Q: What are the two sequences?

A: The target is a murein hydrolase activator EnvC family protein from Piscirickettsia salmonis, possibly a single domain: MKDQLVTIISTSIDEKSKRLVDLYKNEKRLLALIEQLDQESLKFVQSQVKSFSLMKKQLLCPFNYINYDQAIKNLVMLRKNKPVFIPIKKGSQVQAAYYGQIVFANQLKGYGQLVIIDHAEGYMSLYGYNQKLLVSKGQWISAGDLIALSGQGSEGIGMYFELRHNNQVVSLKDWCQKINLA

The starting design is a 72-residue minibinder: MSDEIDLIVLRNAIKNAKMGIAFLKKGIKIPKSIIKDLKEFVESVLKNPAVKGTPEYKELQKLLKEFEKLTS

The two are predicted to dock like this:
């Protein structure tokens, strides 16, 4: 029993270590992709719409339109500078957080089918784990537009979401609309 | 179900074609790379047999012709 327990604990530690390495590799791939994205294409459009920086506490984030339990809502609002995973059934609608342009809409290892929206001023939103993308690179997007159908990833069946500023993940509680219970 | 999603994509293409046309008519300079990407997206949607015969399909065909005229 003692040796069996040590084996179980050691296996669990090894699995967590492997997952941390995989997450690091995934983020490295993402950062390399973002570095290569063309950011010049959005400047003319930004002059026609409200600046993203004025949208603090006003963005349409996934937990503002997805019905999920309160524990997940609290975790999202407390997480500082981290992406979120939102458990939801496959095929759920994924909506754009704000106006911008699709700069990536394809497969990326570790993120599944991934959409990246450039909102100008160094802001980007990322939507991973999708089973089907409904948009392509180059499209103009408005807040609330349907961009994908959710699928699954390494964290389970659900949706991956993050916001970045100057390639650093930002706290969703600073940007997302407050979550109201119905 | 597949038809409902195909119609959403078709309507997104219509929206983007209309937005591109509106910017061009206002004299706003659109980068050539965006023009290329938007044209390719619209053309790919028009190749989808699931949406042929809809009023929206016919609308997108007309919008593509206008977009090409303004970008020629």
């Amino acid at each position: 029993m003692k040796d069996q327990l040590v084996t179980i604990i050691s296996t669990s530690i090894d699995e967590k270590s492997k997952r941390l390495v995989d997450l690091y590799k995934n983020e490295k791939r993402l950062l390399a992709l973002i570095e290569q994205l063309d950011q010049e294409s959005l400047k003319f459009v930004q002059s026609q719409v409200k600046s993203f920086s004025l949208m603090k506490k006003q963005l349409l984030c996934p937990f503002n339109y997805i019905n999920y339990d309160q524990a997940i809502k609290n975790l999202v609002m407390l997480r500082k500078n981290k992406p979120v995973f939102i458990p939801i059934k496959k095929g759920s609608q994924v909506q754009a957080a704000y106006y911008g342009q699709i700069v990536f809409a394809n497969q990326l290892k570790g993120y599944g089918q991934l959409v990246i929206i450039d909102h100008a001023e160094g802001y980007m939103s990322l939507y991973g784990y999708n089973q089907k993308l409904l948009v392509s690179k180059g499209q103009w997007i408005s807040a609330g537009d349907l961009i994908a159908l959710s699928g699954q990833g390494s964290e389970g069946i659900g949706m991956y979401f993050e916001l970045r500023h100057n390639n650093q993940v930002v706290s969703l509680k600073d940007w997302c609309q407050k979550i109201n219970l119905a | 179900m597949s038809d409902e999603i195909d119609l959403i994509v078709l309507r997104n293409a219509i929206k983007n074609a209309k937005m591109g046309i509106a910017f061009l008519k206002k004299g706003i300079k659109i980068p050539k790379s965006i023009i290329k990407d938007l044209k390719e997206f619209v053309e790919s949607v028009l190749k989808n047999p699931a949406v042929k015969g809809t009023p929206e399909y016919k609308e997108l065909q007309k919008l593509l012709k206008e977009f090409e005229k303004l970008t020629s």

Q: Where does it sit?

A: Its first two helices and their connecting loop cover the target's strands and loops from K132 to L149, plus a patch around F44. Every structure and binding outcome here is predicted by computer, not measured.

Q: The first variant is I30T+L38K. Loop residue I30 and second-helix L38 both rest against the target's W140. What happens?

A: The predicted loss is large, with no reliable placement of the binder. Polar side chains may cover the tryptophan poorly, but neither mutation can be singled out.

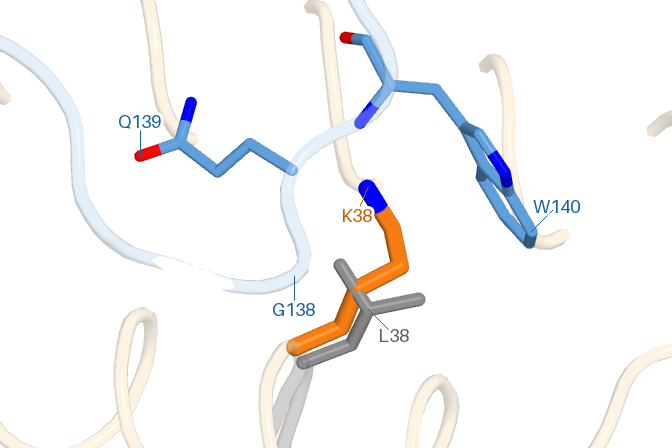
L38K near target G138, Q139 and W140, with the old side chain gray, the new one orange and target residues blue. Throughout, dashed lines are the polar contacts of just the one model drawn; the description keeps to bonds found in a majority of the models.

Q: What about P31M, where the loop proline leans on the target's F44?

A: It underperforms badly in silico, leaving the pose uncertain. Proline's rigidity probably helps shape the loop.

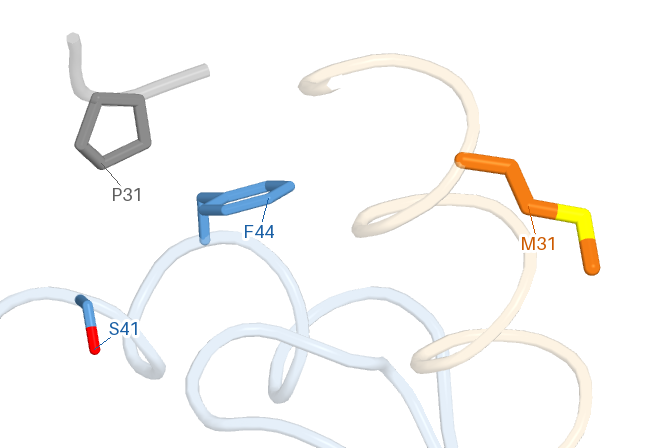
P31M overlaid on the earlier pose, near target S41 and F44.

Q: And I5V+F23Y, in the first helix? I5 touches target L134 and L149, and F23 touches F44 and W140.

A: The prediction is essentially unchanged, so the start remains the running best. Y23 keeps both aromatic partners, while the shorter V5 reaches only L134.

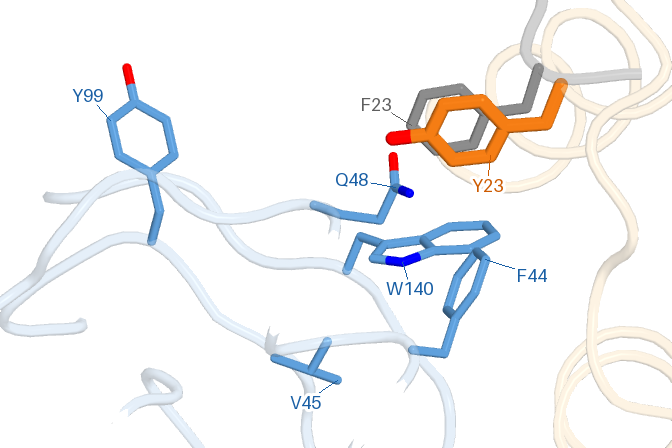
F23Y near target F44, Q48 and W140.

Q: In that helix, N16 touches target Q139 and hydrogen-bonds to the W140 backbone, while M19 lies against W140. How does N16D+M19Q fare?

A: The predicted effect is strongly negative, and no dependable pose emerges. Aspartate cannot donate a side-chain hydrogen bond and glutamine is more polar than methionine, so either could be responsible.

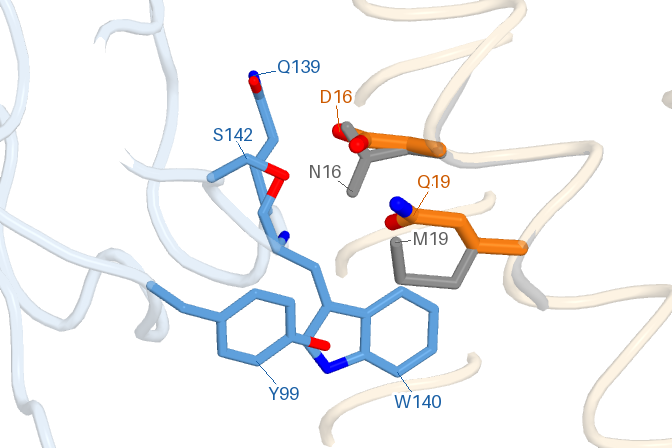
N16D+M19Q overlaid on the earlier pose, near target Q139 and W140.

Q: What if that methionine changes alone, as M19L?

A: The result is level in silico, and it is not kept. Leucine still meets W140, apparently an adequate substitute, though binder I34 loses target S41.

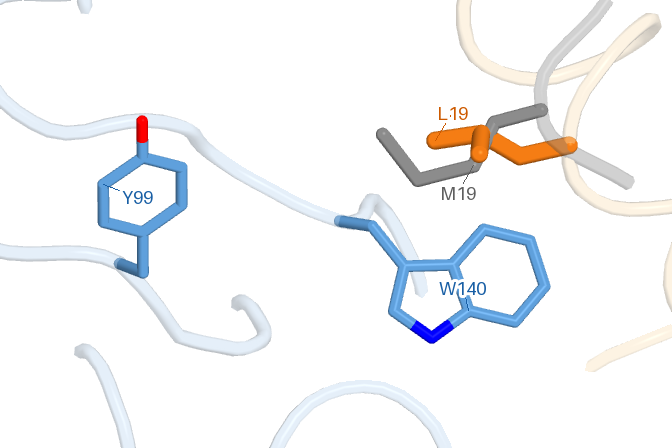
M19L near target Y99 and W140.

Q: N16D+L38F changes the asparagine bonded to W140 and a leucine resting on it. What follows?

A: A large predicted loss, without a trustworthy pose. N16D is common to two such losses, making it suspect, but phenylalanine's bulk could also matter.

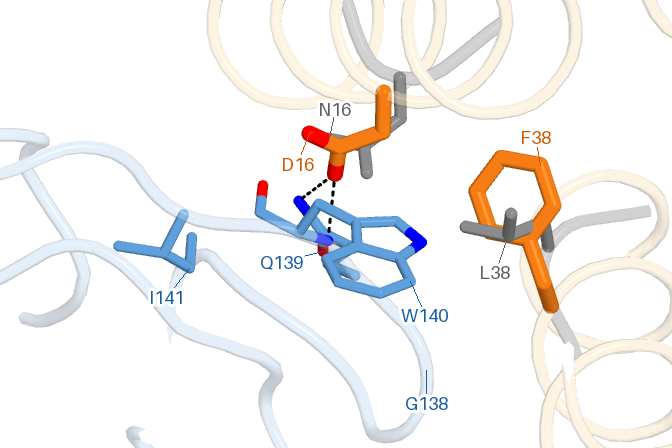
N16D+L38F near target G138, Q139 and W140.

Q: Does N16V, replacing that same hydrogen-bonding residue by itself, make a difference?

A: It underperforms by a wide margin in silico and cannot be placed reliably. Valine's branched side chain forms no hydrogen bonds, suggesting this position needs a polar partner for the target's backbone.

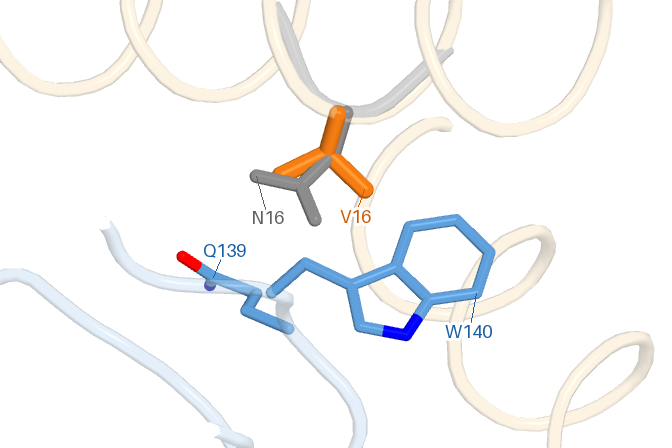
N16V overlaid on the earlier pose, near target Q139 and W140.

Q: First-helix K15 hydrogen-bonds to target S142 and forms a salt bridge with D145. What does K15R do?

A: The predicted effect is neutral, so lysine stays. Arginine drops the S142 bond but preserves the salt bridge, which may matter more.

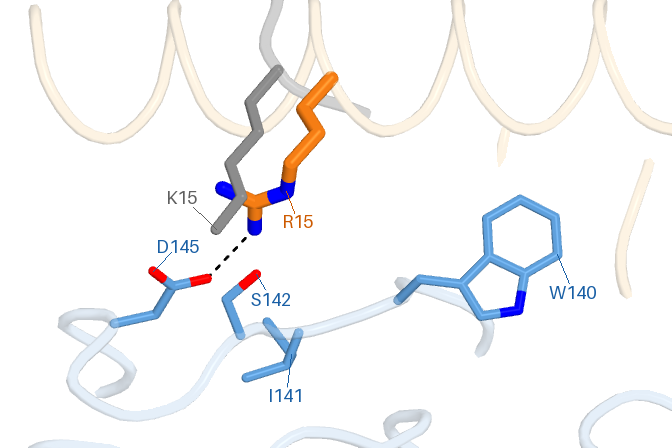
K15R near target S142 and D145.

Q: And K15S+K29M, changing that lysine and a loop lysine that only grazes target F44?

A: This is a predicted loss, with an uncertain pose. Removing the charge opposite D145 is a plausible cause, although K29M may contribute.

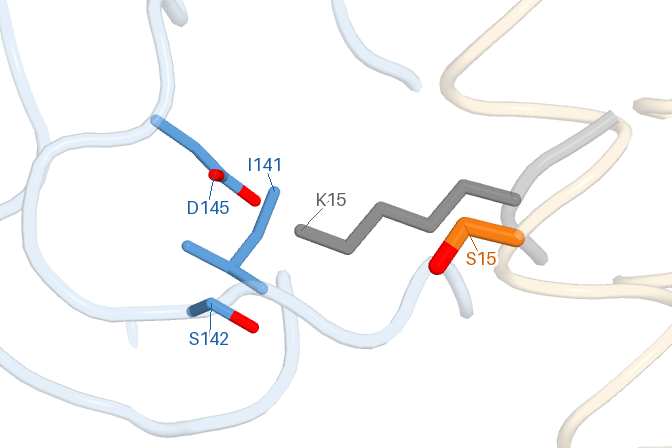
K15S near target S142 and D145.

Q: Second-helix D37 just brushes target K137 and G138. How does D37H compare?

A: It outperforms the start in silico and becomes the running best. The histidine ring lies against K137, probably offering more surface than aspartate did. Binder L38 also gains Q139, while I34 loses S41.

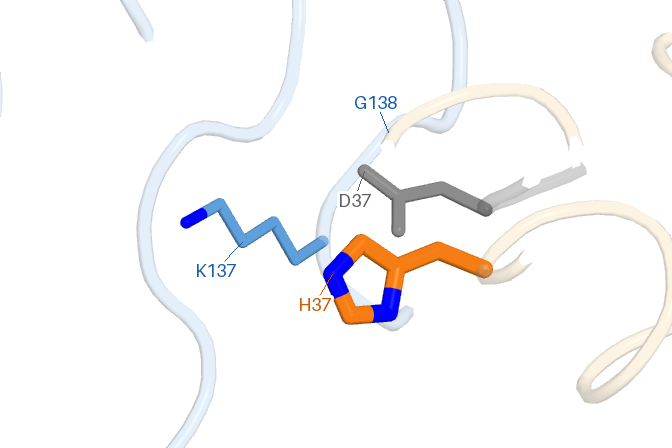
D37H near target K137 and G138.

Q: Now N16S+L38N. N16 still bonds to the W140 backbone, and L38 contacts target G138, Q139 and W140.

A: The predicted effect is positive, and both mutations are carried forward. S16 keeps the backbone bond and nestles against W140, while N38 only skims G138 and Q139. Serine may supply the needed hydrogen bond in less space, but contacts shift elsewhere too, and the credit cannot be divided.

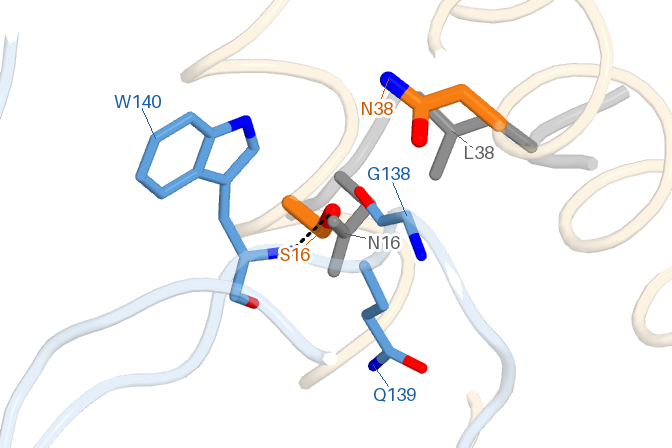
N16S+L38N near target G138, Q139 and W140.

Q: Binder I5 now sits against target L134, L146 and L149. What comes of I5E?

A: A large predicted loss. Glutamate retains only L149, and its charge probably suits this hydrophobic patch poorly.

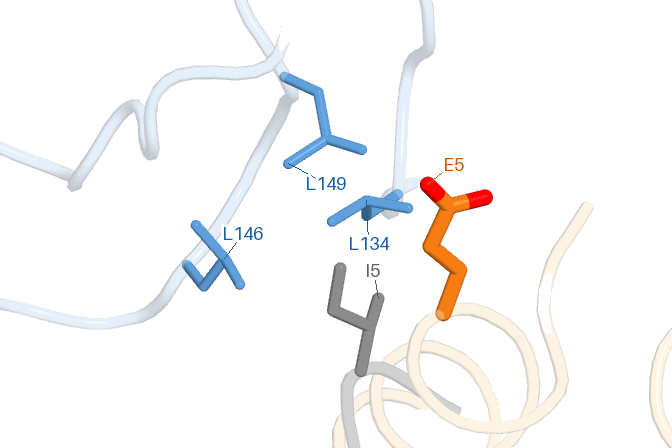
I5E near target L134, L146 and L149.

Q: What about F23Y alone, with F23 now touching target F44, Q48 and W140?

A: It brings a predicted gain and is the new running best. Y23 contacts F44 and W140, binder I30 shifts from F44 to W140, and N38 gains a hydrogen bond to the G138 backbone. The benefit may come from this resettling. The earlier neutral result included I5V and had different surroundings.

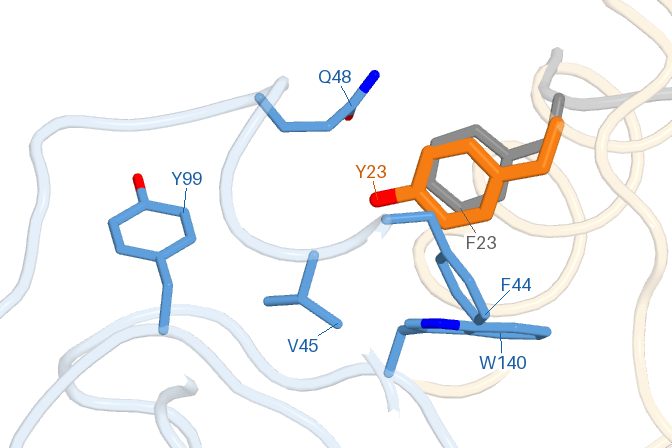
F23Y near target F44, Q48 and W140.

Q: In I5L+N38W, the old I5 touches target L149, and N38 bonds to G138 and touches W140. What is the outcome?

A: The variant underperforms heavily in silico. L5 moves to K132 and L134, and W38 contacts G138 and W140 without the hydrogen bond. That lost bond or the added bulk may hurt, but I5L is not cleared.

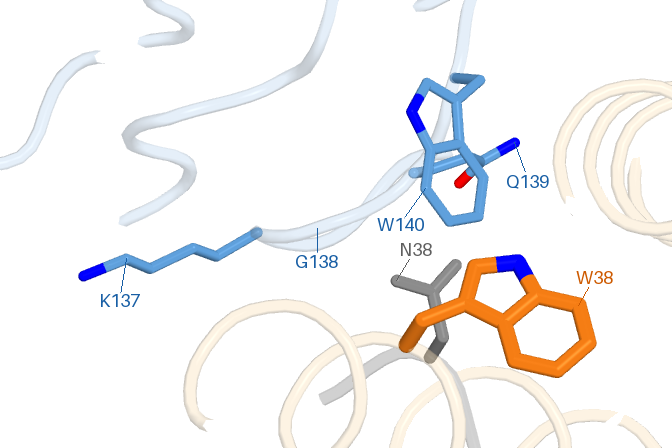
N38W near target G138 and W140.

Q: And I8V+N38Q, changing the same asparagine and a first-helix residue resting on target L146?

A: The predicted effect is strongly negative. Yet V8 still touches L146, and Q38 keeps both the G138 bond and the W140 contact. The contacts do not explain this result.

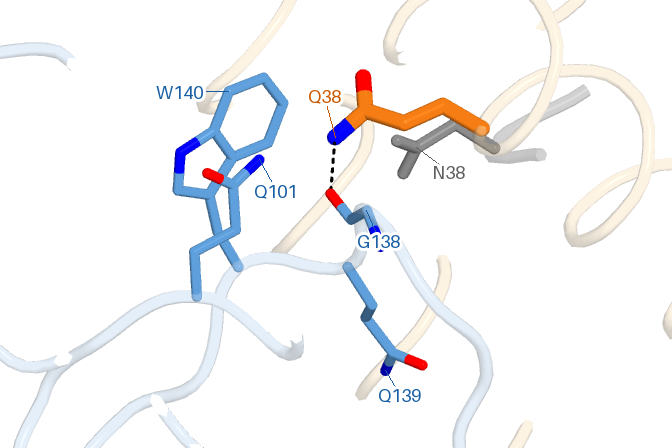
N38Q near target G138 and W140.

Q: What does N38G do, taking away the side chain beside G138 and W140?

A: It gives a predicted loss. Glycine loses both contacts and only brushes K137. Asparagine's fit therefore seems useful, though glycine may also loosen the helix.

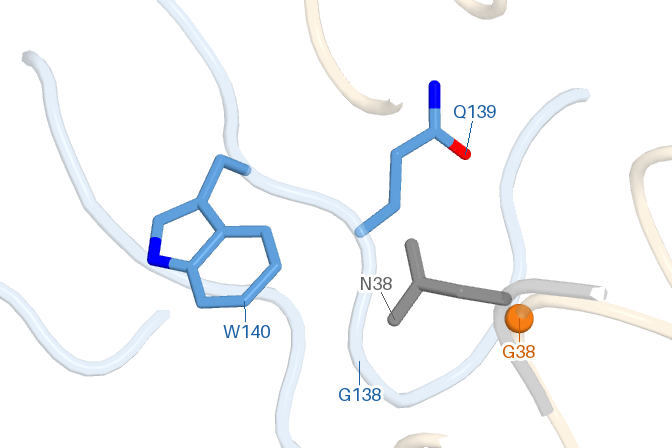
N38G near target G138, Q139 and W140.

Q: I34T+F41T lies in the second helix. I34 touches target G138, and F41 spans L134, V135, S136 and Q139. How does it fare?

A: It outperforms the running best in silico and replaces it. T34 meets W140, T41 keeps S136 and Q139, and binder N12 gains hydrogen bonds to the backbones of L134 and L146. Smaller side chains may let the helices settle closer, though neither mutation is tested alone.

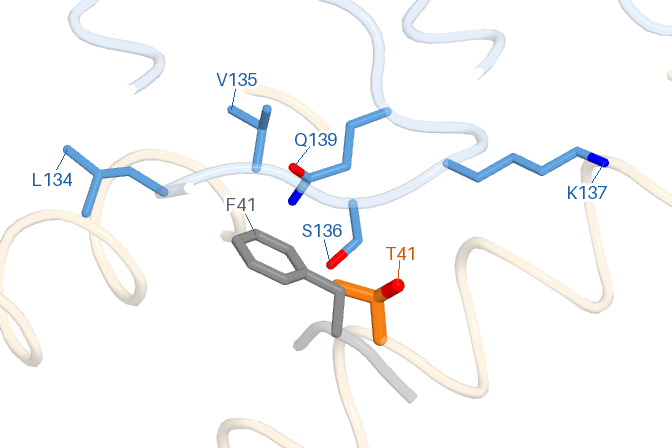
F41T near target L134, S136 and Q139.

Q: And M19R, at the methionine lying against target W140?

A: The prediction hardly moves, so methionine stays. Arginine touches W140, I141 and S142, hydrogen-bonds to S142 and the W140 backbone, and forms a salt bridge with D145. The cost of shedding water from these polar groups may offset the extra contacts.

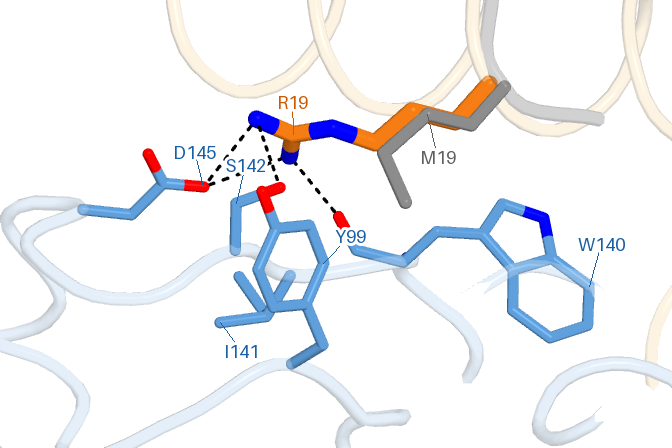
M19R near target W140, S142 and D145.

Q: Which design is best overall?

A: The one carrying N16S+F23Y+I34T+D37H+L38N+F41T, a large predicted gain over the start, with a confidently modelled interface: MSDEIDLIVLRNAIKSAKMGIAYLKKGIKIPKSTIKHNKETVESVLKNPAVKGTPEYKELQKLLKEFEKLTS

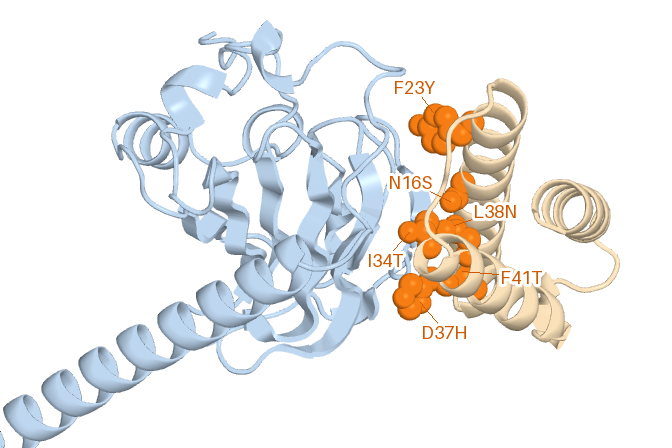
The final complex, with the target pale blue, the binder pale orange and side chains that differ from the start as orange spheres.

Q: What does this target want from a binder?

A: The predictions favor surrounding the target's W140 with binder M19, Y23, I30 and T34, and tolerate leucine or arginine at 19. They favor hydrogen bonds to the target's backbone from compact polar residues: N12 to L134 and L146, S16 to W140, and N38 to G138.

They also favor hydrophobic side chains at binder positions 5, 8 and 9 against the target's leucines, a positive charge at 15 opposite D145, histidine at 37 against K137, and threonines at 34 and 41 as a pair.

They argue against glutamate at 5, valine at 16, methionine in place of P31, and glycine at 38. Aspartate at 16 and larger residues at 38 also look risky, though they appear only alongside other mutations.